Engineer: A methionine in a loop of the target, a Paenibacillus phage protein or perhaps one domain of it, lies beneath the heavy chain of an antibody Fv.

The target sequence: MGKLTDLDEAIFDYEGEHGRIPEKVIVSIKYFNELIKDPKARQAVILSHDGSLTIMGIPCEKKPKQTEDYIFE

The starting Fv: VH: EVQLVESGAEVKKPGSSVKVSCKASGGFSRSYITTWVRQAPGQGLEWVGGFKHFQGTANYAQKFQGRVTITADESTSTAYMELTSLTSEDTAVYYCARIRLISPKGGNPWGQGTLVTVSS VL: DIQLTQSPSSLSASVGDRVTITCQASQDIIYELNWYQQKPGKAPNLLIYDAKNLQTGVPSRFRGSGSGTDFTFTISSLQPEDIATYYCQQTYDLPWTFGQGTRLEIK

Backbone model:
């Protein structure tokens, strides 16, 4: 039921369908704020001091006006 | 249907090193962690360390810090665990396993185990 | 390192019995606890992840519950093939420590 679990399972399904992991994940601000409440985000969501963000090693962008929870590229 | 196949059993002398390999038939995904767990004869499971593929980093149980090195080679889909300065207390079956960090969708395969015997 | 203490260390039960094993963590691990079954000469097999979620293909007689520091594993009706050693493992923080195990035998 958690937002992070939903994203993780979507990544798994994407990899099964495309034969590769997504090159980028684009998330809404609201979805990201809910996602990081999951205790597992401590290990899965990495913010580097150059400002880059990854979720499960996938480059991640937050997009303020995005209506979709997440989009894969 | 990922299978993890470990290298064969080894007999080692005290003070030497061992390097156990673990090959994944389906390759490595960045979302997996490869873990190493050992079990001495008649004893319980003991977590040795793990490799987070999405970070390219290893973490070790404090007991093994300084003696263990865990690496992965993505081109051959093979993970390695090297343990140095062996003593008889290191005699155990060494398992590799992998699991997704967030949930075990796709399963939690384990290798068949590698018996490492350390005797003088 | 987070310590996990299982109780009991061993038990015997009859086919059809309800079996309960507990695992207590030395600190709050929220829900990040797994249960494994290990049969002699075999690698461990994941039964339950994140305290209560049944892994795909695991019979529904296996159940997990709890959160925080106190966790419970239950077999609702013991079957002959359930003879094994059972382990809890926390995945809250590295290293991902195991409990000492509970050996289950059939009377």
């Amino acid at each position: 039921m958690g937002k992070l679990t939903d994203l993780d399972e979507a990544i798994f399904d994407y990899e099964g369908e495309h034969g590769r992991i997504p090159e980028k994940v684009i998330v809404s601000i609201k979805y990201f704020n809910e996602l990081i409440k999951d205790p597992k985000a401590r290990q899965a969501v990495i913010l580097s001091h150059d400002g880059s963000l990854t979720i499960m090693g996938i480059p991640c962008e937050k997009k303020p006006k995005q209506t979709e929870d997440y989009i894969f590229e | 249907e990922v299978q993890l196949v470990e290298s064969g059993a080894e007999v080692k002398k005290p003070g030497s090193s061992v390097k156990v390999s673990c090959k994944a038939s389906g390759g490595f995904s960045r979302s997996y962690i490869t873990t190493w767990v050992r079990q001495a004869p008649g004893q319980g499971l003991e977590w040795v360390g793990g490799f987070k593929h999405f970070q390219g980093t290893a973490n070790y149980a404090q007991k093994f810090q300084g003696r263990v090195t865990i690496t992965a080679d993505e081109s051959t889909s093979t993970a390695y665990m090297e343990l140095t300065s062996l003593t008889s207390e290191d005699t155990a079956v060494y398992y590799c396993a992998r699991i997704r960090l967030i949930s075990p969708k796709g399963g939690n395969p384990w290798g068949q185990g590698t018996l490492v015997t350390v005797s003088s | 390192d987070i310590q996990l203490t299982q109780s009991p260390s061993s038990l015997s039960a009859s086919v059809g019995d309800r079996v309960t094993i507990t695992c207590q963590a030395s600190q709050d691990i929220i829900y990040e606890l797994n249960w494994y079954q290990q049969k002699p000469g075999k690698a461990p097999n994941l039964l339950i992840y994140d305290a209560k979620n049944l892994q795909t293909g695991v019979p529904s007689r296996f159940r997990g519950s709890g959160s925080g520091t106190d966790f419970t594993f239950t077999i609702s009706s013991l079957q002959p093939e359930d003879i094994a050693t059972y382990y809890c493992q926390q995945t809250y923080d590295l290293p991902w420590t195991f409990g000492q195990g509970t050996r289950l035998e059939i009377k």

Analyst: That is Met56, which sits beside helices carrying Asp8, Lys40 and Gln43. All structures and effects here are predictions, with no binding measurements behind them. Antibody residues are marked HC or LC, for heavy or light chain, and numbered sequentially along each; unmarked residues are the target's.

Engineer: What's the verdict on HC Ser103Leu with LC Tyr92Ile?

Analyst: Neutral: predicted binding is unchanged. HC Leu103 trades a hydrogen bond to Asp8 for contact with Thr5, and LC Ile92 moves from Arg42 to Pro39. The starting design remains the current lead.

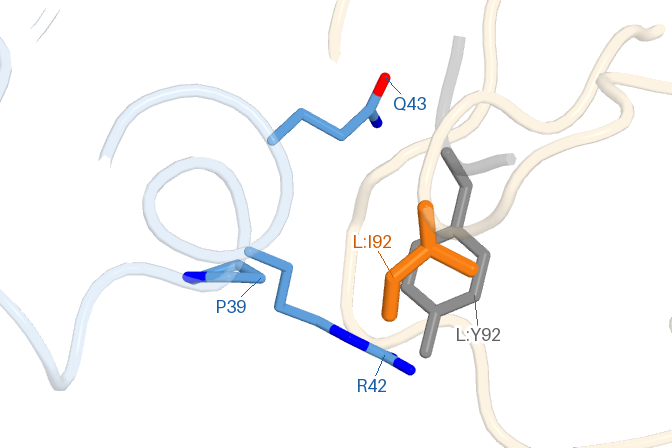
LC Tyr92Ile near Pro39, Arg42 and Gln43, with the old side chain gray, the new one orange and target residues blue. Only one of the repeated predictions is pictured each time, with dashes for its possible hydrogen bonds; some don't hold up in repeat predictions, and the text doesn't count them.

Engineer: Is the design with HC Arg30Asn and HC Leu101Asp worse at binding than the current lead?

Analyst: Yes, it is predicted to be far worse. HC Arg30 rests on Ile21, and HC Leu101 on Gln43, Ala44 and Met56. Burying a carboxylate there is probably costly, but the mutant cannot be placed reliably, and neither mutation is isolated.

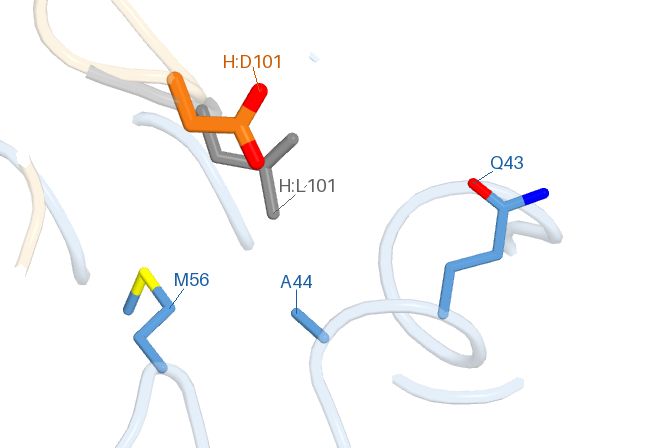
HC Leu101Asp with Gln43, Ala44 and Met56.

Engineer: Explain what LC Asp50Met does to binding.

Analyst: It leaves predicted binding unchanged. The salt bridge to Lys40 goes, and the methionine only grazes Thr5. LC Glu32 pairs with Lys40 instead, which may compensate.

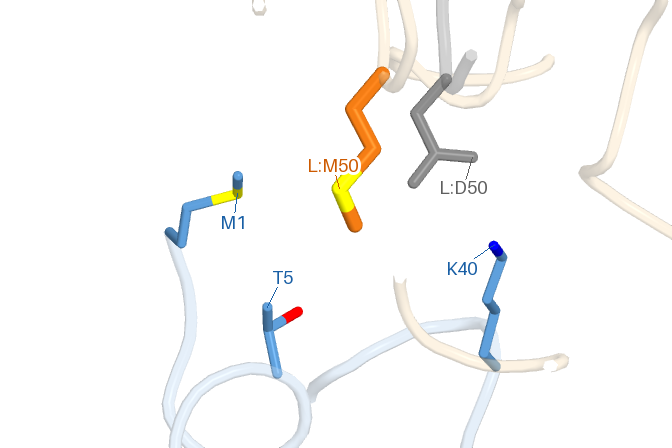
LC Asp50Met with Met1, Thr5 and Lys40.

Engineer: Is HC Gln55Met a neutral change?

Analyst: Yes, neutral in the prediction. The glutamine leans on Ile46, while methionine finds no lasting partner, so that contact seems to contribute little.

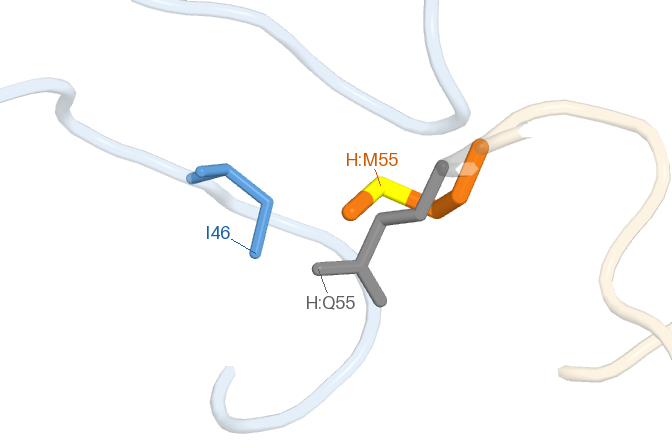
HC Gln55Met with Ile46.

Engineer: Does HC Ile102Tyr with LC Glu32Tyr weaken binding?

Analyst: No, modelled binding looks unaffected. HC Tyr102 keeps most of isoleucine's packing and adds hydrogen bonds to the backbone of Lys40, Ala41 and Ala44. LC Tyr32 stays on Lys40 and bonds to Asp38, but LC Tyr31 loses Asp38 and Pro39, and LC Asp50 loses its salt bridge. Gains and losses may cancel, and the starting design stays.

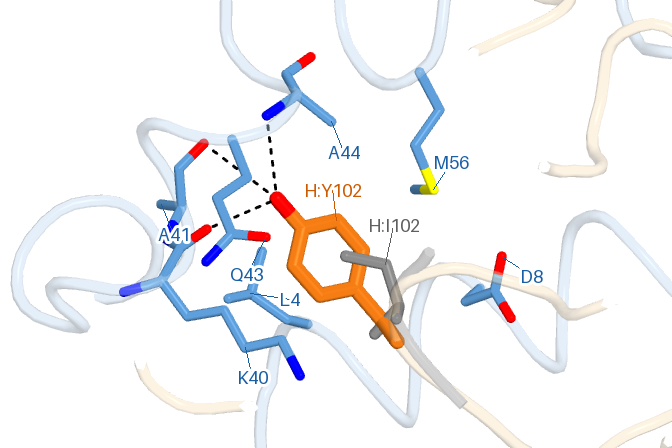
HC Ile102Tyr with Leu4, Asp8, Lys40, Ala44 and Met56.

Engineer: What's the verdict on HC Phe54Met with LC Asp50His?

Analyst: Neutral, with similar computed binding. HC Met54 exchanges Gln43 and Gly57 for Ala44 but still covers Met56, plausibly enough of a hydrophobic substitute. LC His50 lets go of Lys40, and LC Glu32 again takes over the salt bridge.

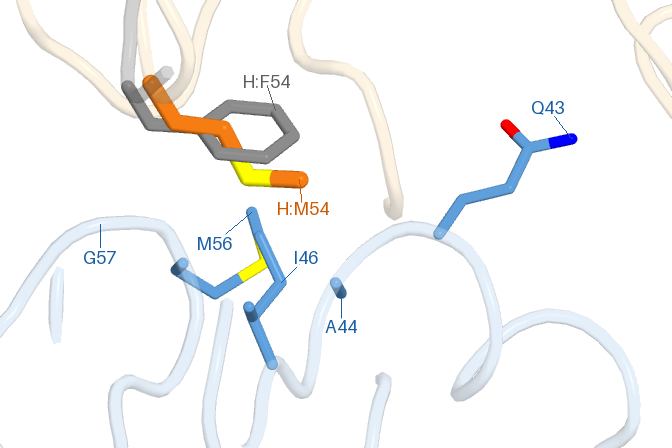
HC Phe54Met with Gln43, Ala44, Met56 and Gly57.

Engineer: Is HC Phe28Asn with LC Glu32Met worse than the current lead?

Analyst: No, it's predicted to bind better. HC Phe28 has no stable contact, whereas asparagine lies against Phe12 and Glu15 and hydrogen-bonds to the backbone of Phe12 and Gly16. LC Met32 keeps Lys40 and adds Pro39, whose ring suits a nonpolar neighbour. Either could be responsible, and both carry forward.

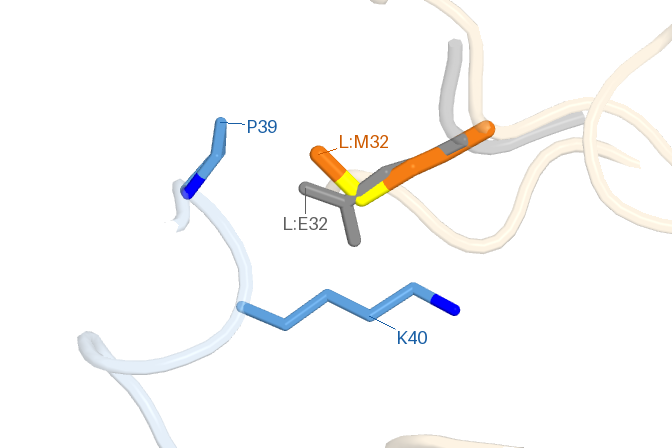
LC Glu32Met with Pro39 and Lys40.

Engineer: Explain what HC Leu101Phe does to binding.

Analyst: It enhances predicted binding. In the current lead, leucine touches Gln43 and Ala44. Phenylalanine spans Lys40, Gln43 and Met56, and its backbone bonds to Lys40. The larger ring probably fills the space between helix and loop better, and it joins the current lead.

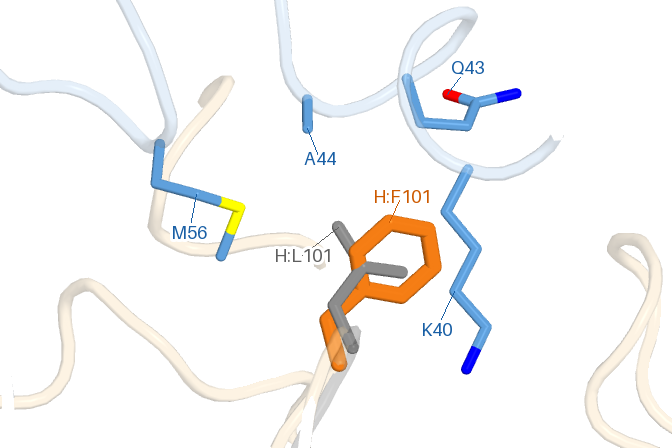
HC Leu101Phe with Lys40, Gln43, Ala44 and Met56.

Engineer: Is HC Ser31Thr with LC Asp50Tyr neutral for binding?

Analyst: No, it's predicted to be beneficial. HC Ser31 only brushes Asp8 and Met56, while threonine, with its extra methyl, settles against Met56. LC Asp50 has no steady partner by now, but tyrosine reaches Met1 and hydrogen-bonds to Lys40. Both are kept, though their shares are unknown.

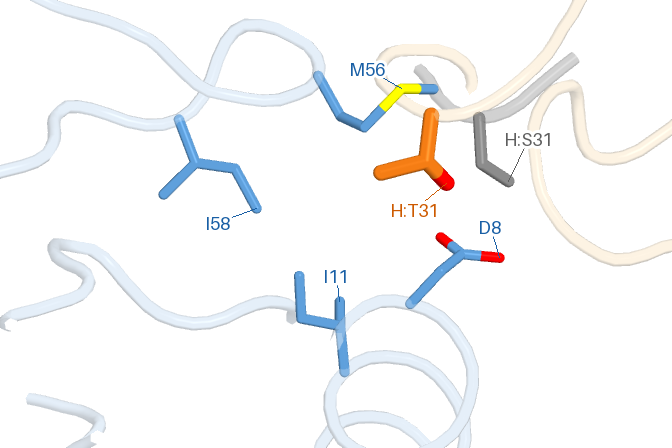
HC Ser31Thr with Asp8, Ile11, Met56 and Ile58.

Engineer: Does HC Phe54Ser with LC Ile30Val weaken binding?

Analyst: Yes, predicted binding drops sharply. HC Phe54 covers Gln43, Ala44 and Met56; serine merely skims Gly57, and HC Thr31 also loses Met56. LC Val30 makes firmer contact with Pro39 as LC Met32 leaves it. I suspect the lost hydrophobic cover, though the pair prevents certainty.

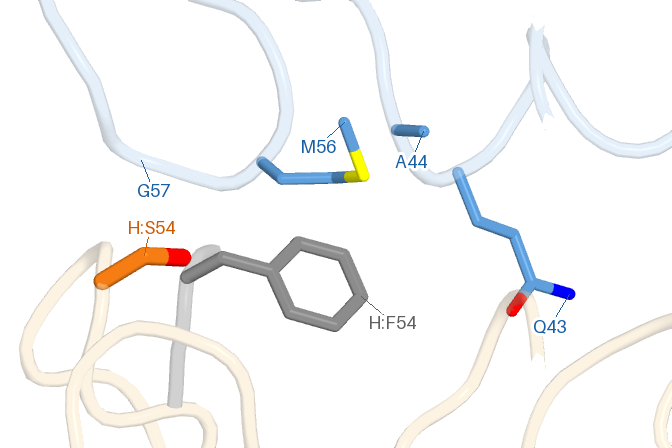
HC Phe54Ser with Gln43, Ala44, Met56 and Gly57.

Engineer: What's the verdict on LC Met32Leu?

Analyst: Unfavourable, with weaker predicted binding. Leucine sits on Lys40 instead of Pro39, and HC Phe101 loses Met56. Methionine's unbranched, flexible chain may fit here more easily.

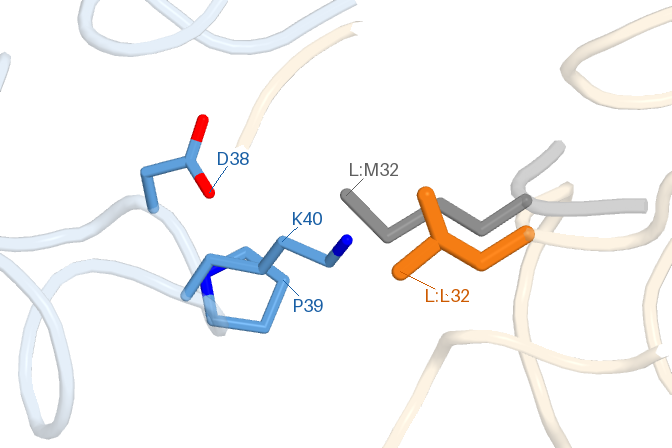
LC Met32Leu with Asp38, Pro39 and Lys40.

Engineer: Is HC Thr31Ile with HC Asn59Lys worse than the current lead?

Analyst: Yes, far worse in the prediction. HC Ile31 adds Ile21 and Ile58 to its Met56 contact, while HC Lys59 gives up a faint touch on Gln43. Elsewhere HC Lys52 loses Gln43, HC Phe101 loses Met56 and HC Ile102 loses Lys40, so local gains may come at the neighbours' expense.

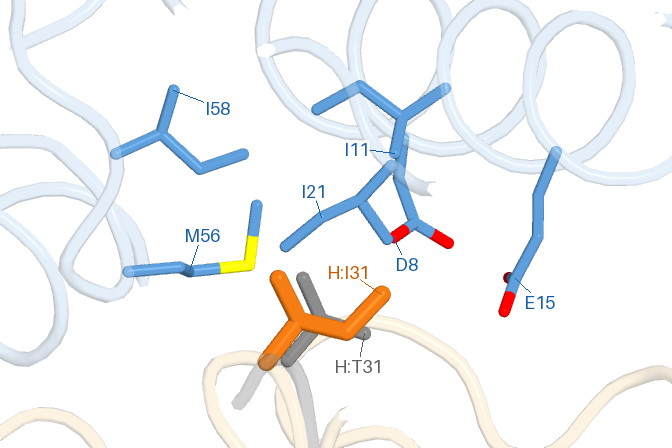
HC Thr31Ile with Ile21, Met56 and Ile58.

Engineer: Explain what HC Asn28Phe with HC Arg30Asn does.

Analyst: It greatly impairs modelled binding. Restoring HC Phe28 removes contacts with Glu15 and Ile21. HC Arg30 lies along Ile21 and bonds to the Gly57 backbone, whereas the shorter asparagine hardly reaches Met56 and Gly57. Both losses plausibly matter.

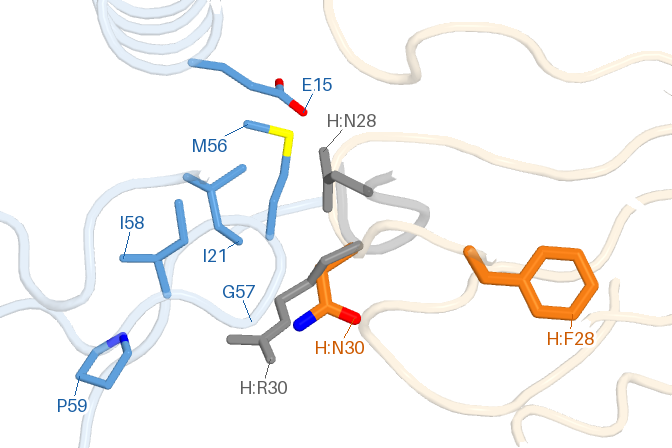
HC Arg30Asn and HC Asn28Phe with Glu15, Ile21, Met56 and Gly57.

Engineer: Is HC Gly107Asn with LC Leu94Phe a neutral change?

Analyst: Yes, it's computed to be neutral. HC Asn107 loses a marginal contact with Phe12, and LC Phe94 firms up one with Gln43. Both positions seem peripheral, and neither mutation is kept.

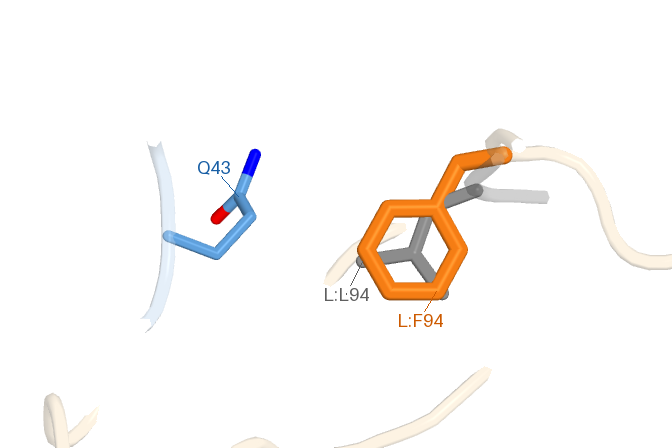
LC Leu94Phe with Gln43.

Engineer: Does LC Tyr31Trp with LC Tyr49Phe weaken binding?

Analyst: Yes, by a large predicted margin. LC Trp31 keeps Met1 but loses tyrosine's hydrogen bond to the Gly2 backbone. LC Phe49, in the framework, loses a slight touch on Glu9, and HC Ser103 loses its bonds to Asp8 and Glu9. Each mutation removes a hydroxyl, which may unsettle this polar network.

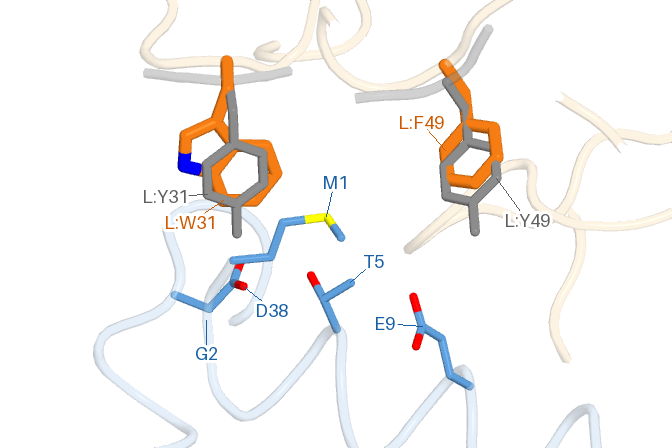
LC Tyr31Trp and LC Tyr49Phe with Met1, Gly2 and Glu9.

Engineer: What's the verdict on HC Arg100Lys with HC Phe101Leu?

Analyst: Unfavourable, with much weaker binding expected. Lysine keeps the Asp8 salt bridge but lacks arginine's bond to the Asp8 backbone and its packing against Phe12. HC Leu101 trades Lys40 for Ala44. That undoes an earlier gain, so the lysine's own cost is uncertain.

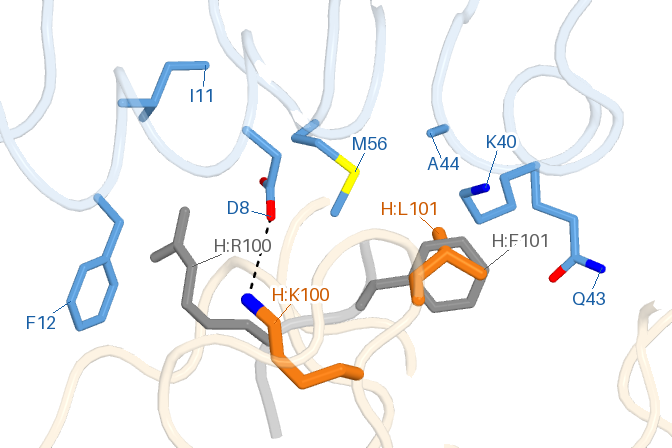
HC Phe101Leu and HC Arg100Lys with Asp8, Phe12, Lys40 and Met56.

Engineer: Is LC Tyr92Gln worse at binding than the current lead?

Analyst: Yes, predicted to be worse. Tyrosine rests on Pro39; glutamine leaves it and bonds through its backbone to Gln43. HC Lys52 and HC Phe54 lose Gln43, and HC Phe101 loses Met56. Isoleucine reaches Pro39 in the earlier neutral pair, so nonpolar bulk may be what counts.

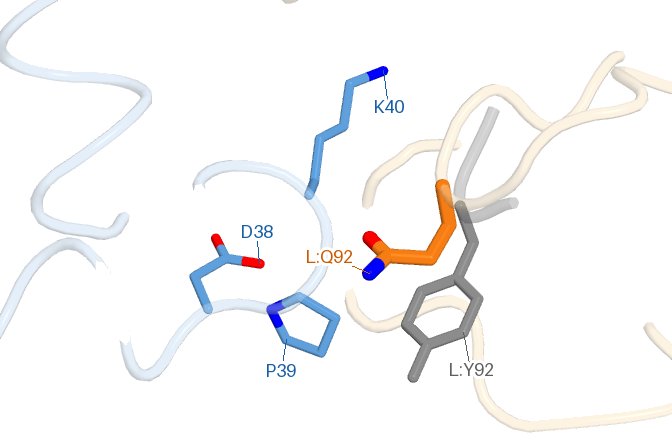
LC Tyr92Gln with Asp38, Pro39 and Lys40.

Engineer: Which design comes out best overall?

Analyst: The one carrying HC Phe28Asn, HC Ser31Thr, HC Leu101Phe, LC Glu32Met and LC Asp50Tyr. It is predicted to bind far better than the start, with a confidently modelled interface.

Its sequence: VH: EVQLVESGAEVKKPGSSVKVSCKASGGNSRTYITTWVRQAPGQGLEWVGGFKHFQGTANYAQKFQGRVTITADESTSTAYMELTSLTSEDTAVYYCARIRFISPKGGNPWGQGTLVTVSS VL: DIQLTQSPSSLSASVGDRVTITCQASQDIIYMLNWYQQKPGKAPNLLIYYAKNLQTGVPSRFRGSGSGTDFTFTISSLQPEDIATYYCQQTYDLPWTFGQGTRLEIK

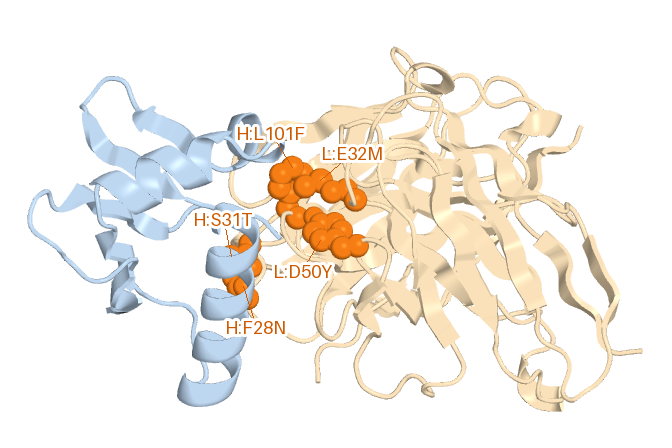
The final complex, with the target pale blue, the binder pale orange and changed side chains as orange spheres.

Engineer: So what does this target want from a binder?

Analyst: The predictions favour hydrophobic cover around Met56, from aromatic HC Phe54 and HC Phe101, bulky HC Ile102 and compact HC Thr31. Only HC Phe101 shows a gain in isolation, and several weaker designs lose its Met56 contact. Pro39 suits nonpolar packing from LC Met32 and LC Tyr92.

Around that core, they favour side chains that combine polar groups with packing: HC Arg100 at Asp8 and Phe12, HC Asn28 and HC Arg30 near Ile21, and LC Tyr31 and LC Tyr50 beside Met1.

They argue against leucine at LC 32 and glutamine at LC 92. Paired mutations also caution against charge at HC 101, shortening HC 30 or HC 54, enlarging HC 31, and removing the hydroxyls of LC Tyr31 and LC Tyr49. New contacts seem to help only when the core stays seated.